Researcher: A methionine on one of the target's helices sits among three aromatic side chains of the starting nanobody. The target is a transcriptional regulator from Pseudomonadales, possibly just one domain of it.

Target sequence: MDIFEMLREHIRSQSSLARELGISPQALDGWRKRKQIPAERVLDIERITGLKVTRYMMRPDIFGAAPLPANEANLRLADIKKTELQETIARSVALG

Starting nanobody: EVQLVESGGGLVQAGGSLRLSCVASGITVSDSYLAWYRQPPGNERDWVATIYGSPIGYADSVKGRFTVSRDNAKNTLYLQMNSLEPEDTATYYCWDYFRNIWGQGTLVTVSS

How does the binder sit, numbering each chain sequentially rather than by an antibody scheme?

Modeller: That methionine is the target's M57, met by the binder's Y33, Y52 and F98. CDR3 and framework residues also cover the target's loop from G64 to P69. Every structure and binding effect here is computed, and however believable, none is measured. Each design is compared with the parent, the best one so far.

Researcher: What does Y52R do in CDR2?

Modeller: It is predicted to bind worse. The tyrosine lies against the target's I3 and M57, whereas with arginine no reliable pose emerges. A flexible, charged side chain probably suits that greasy patch poorly.

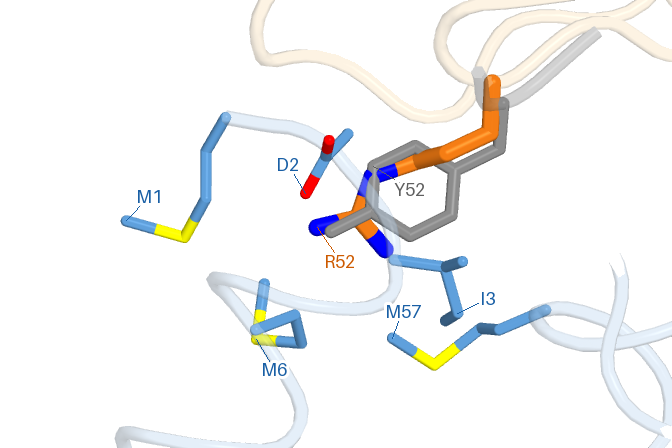
Y52R overlaid on the parent's pose near target I3, M6 and M57, with the old side chain gray, the new one orange and target residues blue. Here and below, any dashes link polar atoms that lie close in one sampled model; the discussion ignores those that don't recur across predictions.

Researcher: And N100L, in CDR3?

Modeller: A large predicted gain, so this becomes the parent. Both side chains rest on the target's P69, and the binder's Y33 loses its contact with target Y56. Leucine's longer side chain may fit the proline ring more snugly, though the contacts alone don't explain so big a change.

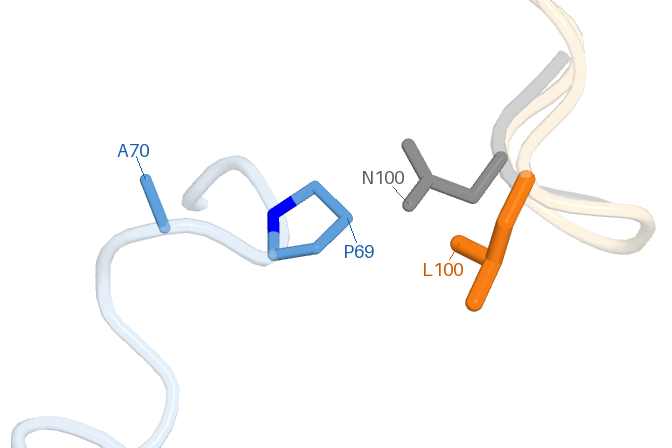
N100L beside target P69 and A70.

Researcher: What about G57V, in the binder's CDR2?

Modeller: That design is predicted to bind far worse. The glycine only grazes the target's P60 and D61, and the valine version cannot be placed with confidence. There may be no room for a branched side chain.

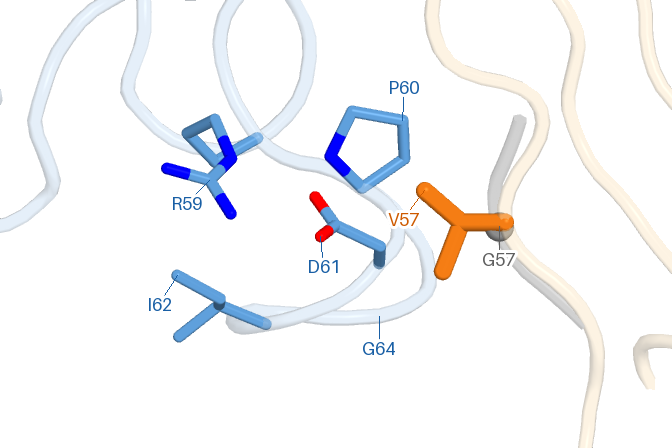
G57V superposed on the parent's pose, with target R59 to I62 and G64.

Researcher: How does the smaller G57A fare?

Modeller: Also a large predicted loss, with no dependable pose. Even a methyl group seems too much beside target P60 and D61, or else the binder needs a backbone shape that glycine adopts most easily.

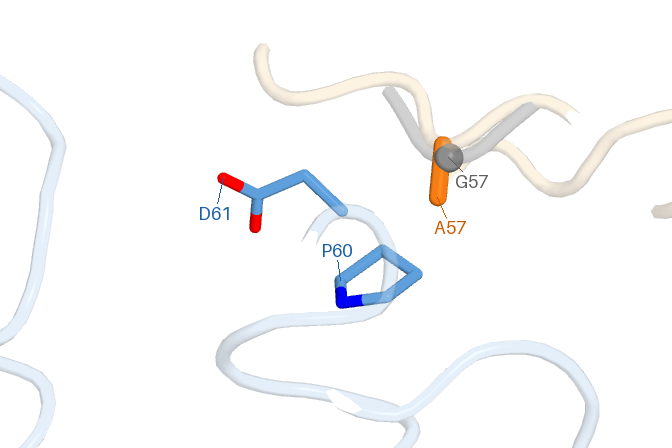
G57A laid onto the parent's pose by target P60 and D61.

Researcher: What happens with P55S in the same loop?

Modeller: It is predicted to bind much worse. Proline leans on the target's R59 and D61. With serine the binder shifts, and the new residue touches target P60 and hydrogen-bonds to the backbone of M57 and M58. Those bonds look useful, so the contacts leave the loss unexplained.

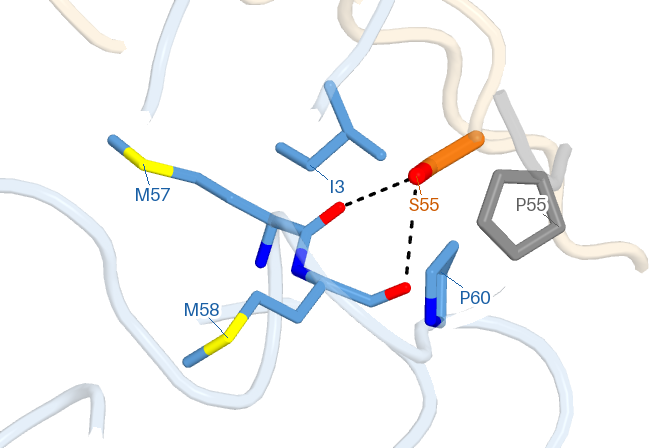
P55S with the parent laid onto the new pose, near target M57, M58 and P60.

Researcher: And next door, S54K?

Modeller: The predicted loss is large. Serine just brushes the target's K35, and lysine leaves the pose uncertain. Putting a long, positive side chain near another lysine could cause repulsion or crowding.

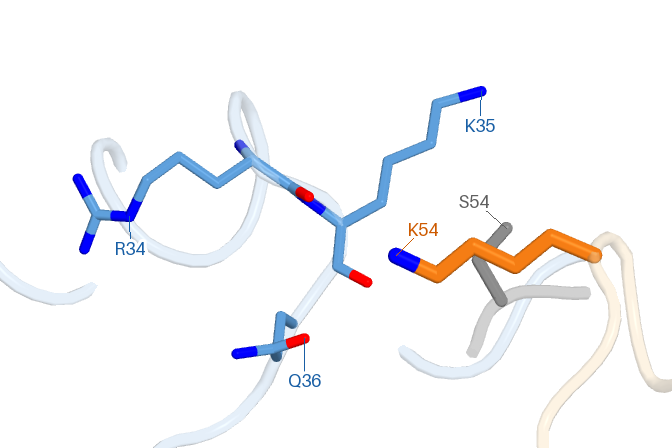
S54K overlaid on the parent's pose beside target R34, K35 and Q36.

Researcher: What comes of F98L in CDR3?

Modeller: Predicted binding is essentially unchanged, and the parent stays. Phenylalanine reaches the target's M6 and M57, while leucine keeps only M6. Meanwhile the binder's D31 and Y52 each gain a hydrogen bond to the backbone of target M1, which may offset the lost packing.

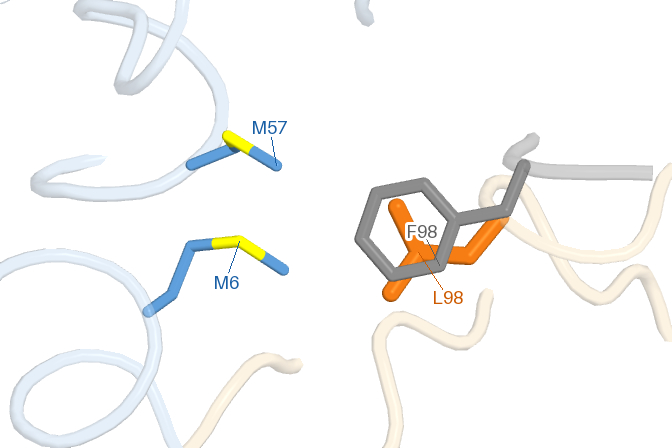
F98L with target M6 and M57.

Researcher: How about Y33D in CDR1?

Modeller: This design is predicted to bind far worse. The tyrosine lies against the target's M57, and aspartate yields no trustworthy pose. Methionine pairs well with aromatic rings, and a short carboxylate is presumably a poor substitute.

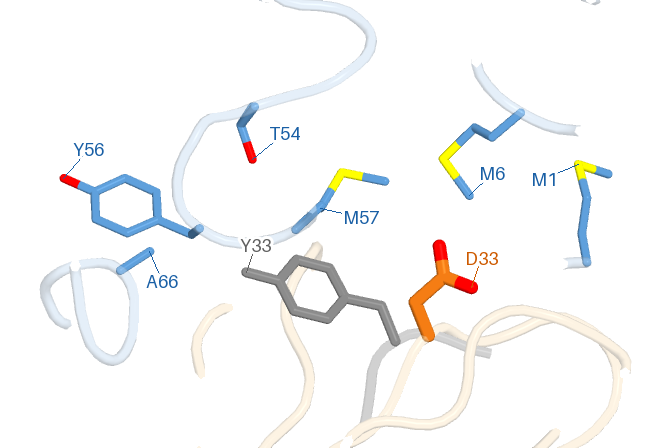
Y33D among target M1, M6, Y56 and M57.

Researcher: What is the outcome of Y52F?

Modeller: A predicted gain, and the edit is carried forward. In the parent, the tyrosine contacts the target's I3, M6 and M57, and phenylalanine keeps all three. Only the hydroxyl goes, which suggests that this nonpolar patch prefers a plain ring.

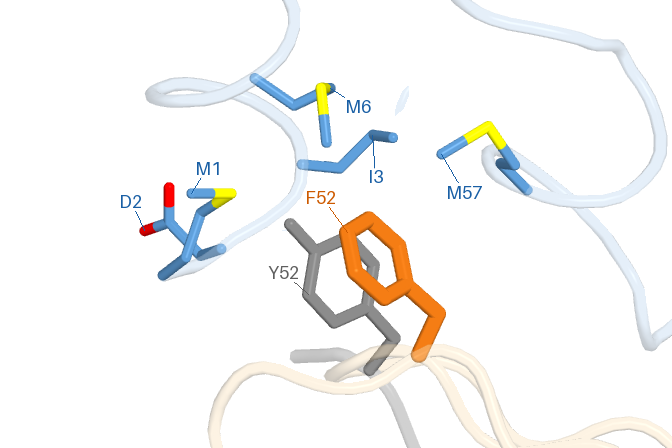
Y52F near target I3, M6 and M57.

Researcher: And Y97M in CDR3?

Modeller: It brings a large predicted loss. Methionine still touches the target's A66, as tyrosine does, but the binder moves and its W95 comes away from target P69. The rigid ring may help hold CDR3 in position against this loop.

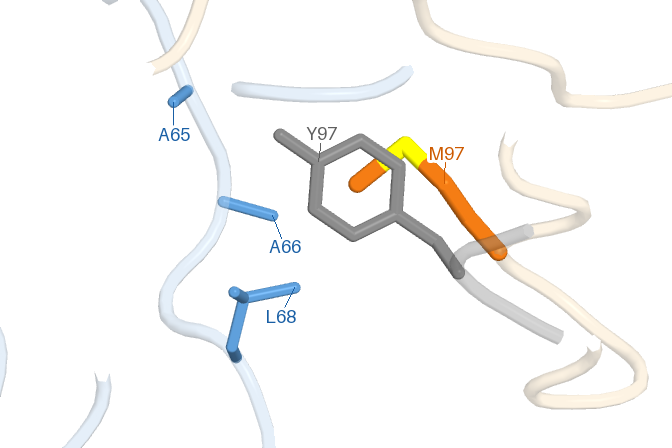
Y97M beside target A65, A66 and L68.

Researcher: What does L100R do?

Modeller: It makes no real difference to predicted binding, so leucine stays. Arginine also rests on the target's P69, and the binder's F52 picks up a contact with target M1. Since a charge is tolerated, what counts here may be a carbon stretch long enough to cover the proline, which both residues offer.

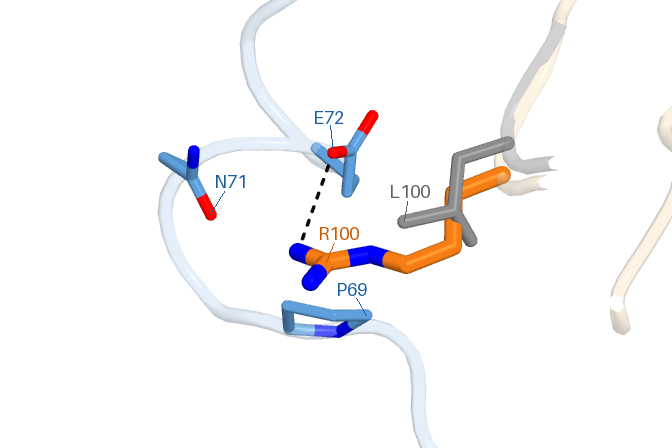
L100R with target P69, N71 and E72.

Researcher: How does F52W compare?

Modeller: Tryptophan is predicted to bind worse. It meets the same target residues, I3, M6 and M57, so the contacts give no clear cause. Its larger ring system, with a polar NH, may fit less comfortably than phenylalanine.

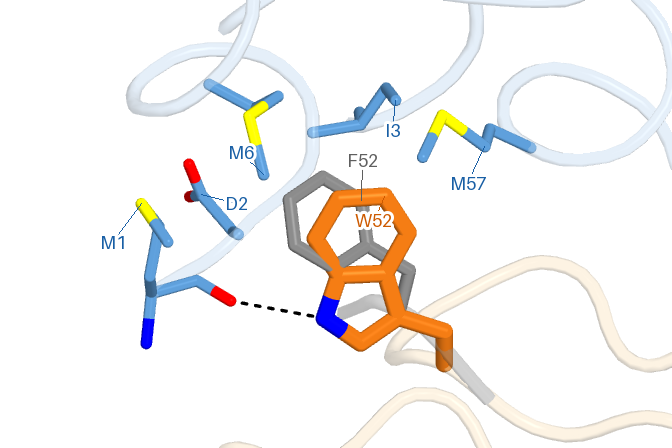
F52W near target I3, M6 and M57.

Researcher: And D31E in CDR1?

Modeller: Predicted binding stays about level, and the edit is not kept. Aspartate hydrogen-bonds to the backbone of the target's M1, whereas the longer glutamate simply lies against that residue. The binder's L100 also slips off target P69. Apparently this particular hydrogen bond is dispensable.

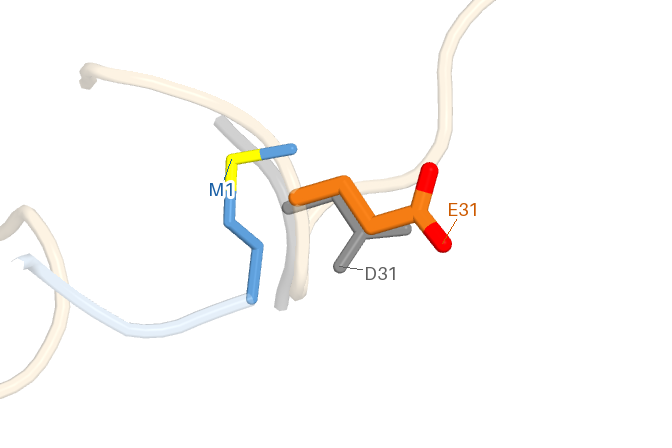
D31E beside target M1.

Researcher: What about G57N on the binder?

Modeller: A large predicted loss, with no convincing pose. Asparagine can often adopt glycine's unusual backbone angles, so this result tilts the explanation toward a lack of space by the target's P60 and D61, without settling it.

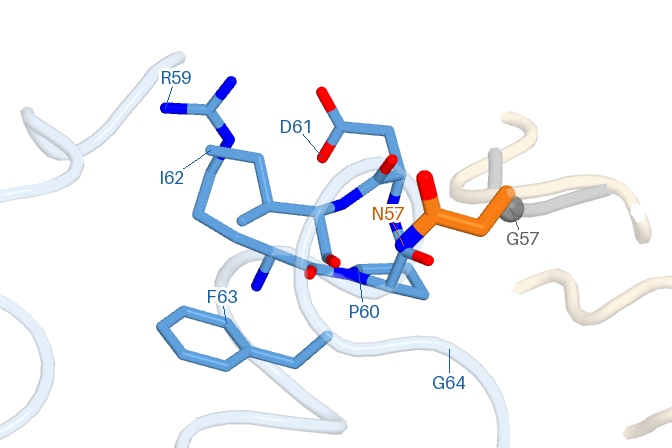
G57N superposed on the parent's pose along target R59 to G64.

Researcher: How does Y97I fare?

Modeller: It is predicted to bind much worse. Tyrosine sits against the target's A66, but with isoleucine the binder has no reliable placement. Taken with the methionine result, this implies that hydrophobicity alone cannot replace the flat ring.

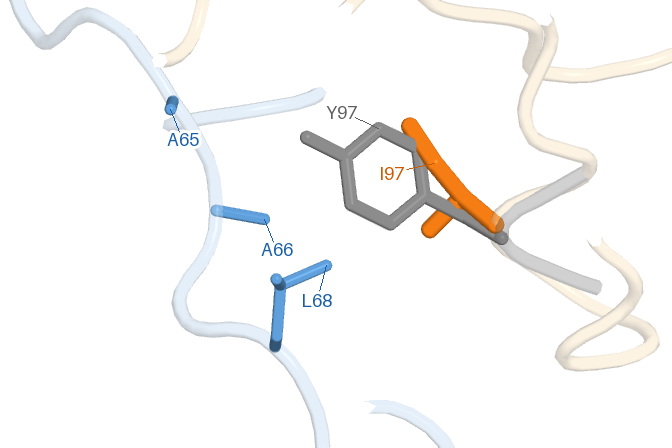
Y97I overlaid on the parent's pose by target A65, A66 and L68.

Researcher: And Y33S?

Modeller: The predicted loss is large here too. The ring that covers the target's M57 is gone, and the pose becomes uncertain. Serine is neutral, so aspartate's charge is unlikely to be the whole problem at this position; the missing ring is the common factor.

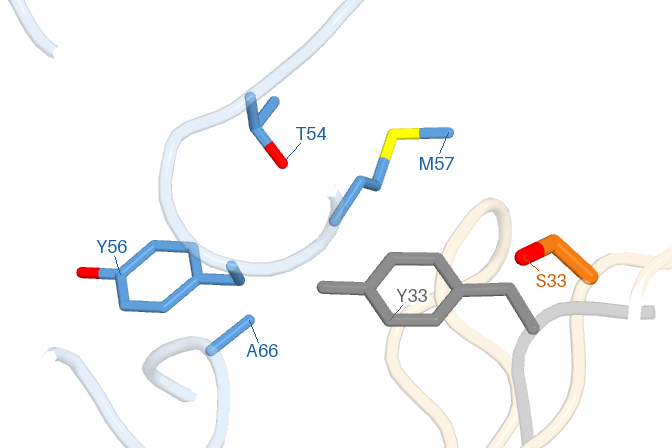
Y33S with target T54, Y56, M57 and A66.

Researcher: What happens with P55N?

Modeller: It is predicted to bind better and becomes the parent. The binder shifts, trading proline's packing on the target's R59 and D61 for a contact with P60 and hydrogen bonds to the backbone of M57 and M58. Serine finds the same partners yet has a large predicted loss, so those bonds alone don't explain the gain. Asparagine's longer reach may give better geometry, although its parent also differs in carrying F52.

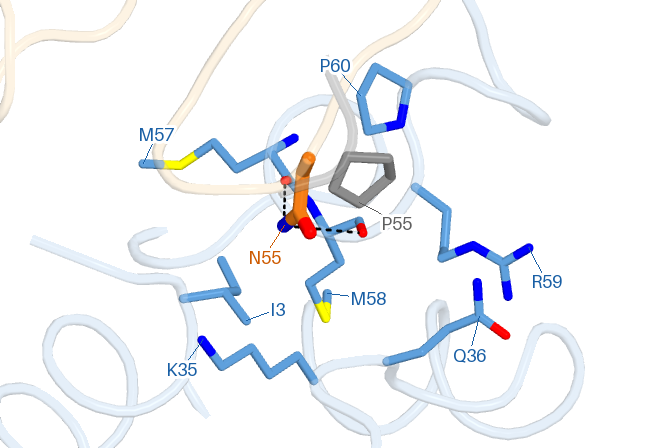
P55N near target M57, M58, R59 and P60.

Researcher: What does Y97R do?

Modeller: The result is a predicted loss. Arginine gives up tyrosine's contact with the target's A66, instead touching P69 and hydrogen-bonding to the backbone of P67. That bond, or its flat guanidinium group, might explain why the drop is smaller than with methionine or isoleucine.

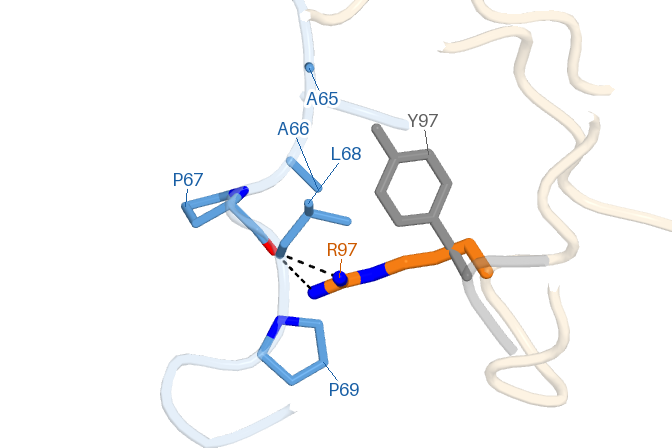
Y97R along target A65 to P69.

Researcher: Which design is best overall?

Modeller: The one combining N100L, Y52F and P55N. It is predicted to bind far better than the starting nanobody, with a confidently modelled interface.

Final sequence: EVQLVESGGGLVQAGGSLRLSCVASGITVSDSYLAWYRQPPGNERDWVATIFGSNIGYADSVKGRFTVSRDNAKNTLYLQMNSLEPEDTATYYCWDYFRLIWGQGTLVTVSS

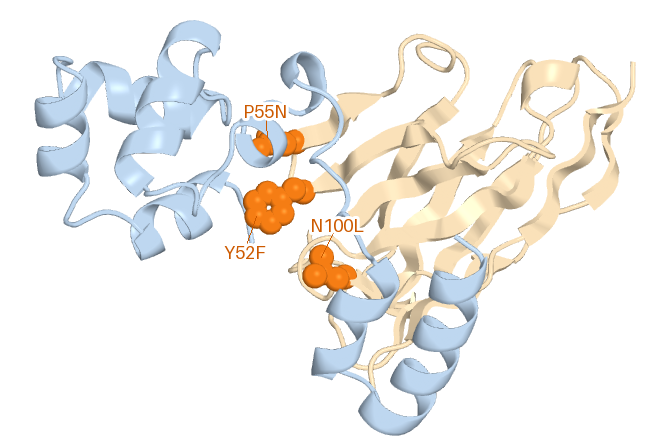
The final complex, with the target pale blue, the binder pale orange and the side chains that differ from the start as orange spheres.

Researcher: So what does this target want from a binder?

Modeller: The predictions favor nonpolar cover for the target's I3, M6 and M57. On the binder, that means keeping the ring of Y33 and placing phenylalanine at 52, while 98 accepts phenylalanine or leucine. Near the target's P60, they favor asparagine at binder position 55, bonding to the backbone of M57 and M58, and glycine at binder position 57.

Along the target's G64 to P69 loop, they favor tyrosine at binder position 97 and a longer side chain, leucine or arginine, at 100. The binder's Y37, W47, W95 and W102 also line that loop, though no edit tests them. Position 31, by the target's M1, takes either acidic residue.

The changes to avoid in the binder, on these predictions, are small polar residues at 33, arginine or tryptophan at 52, lysine at 54, serine at 55, added bulk at 57 and loss of the ring at 97.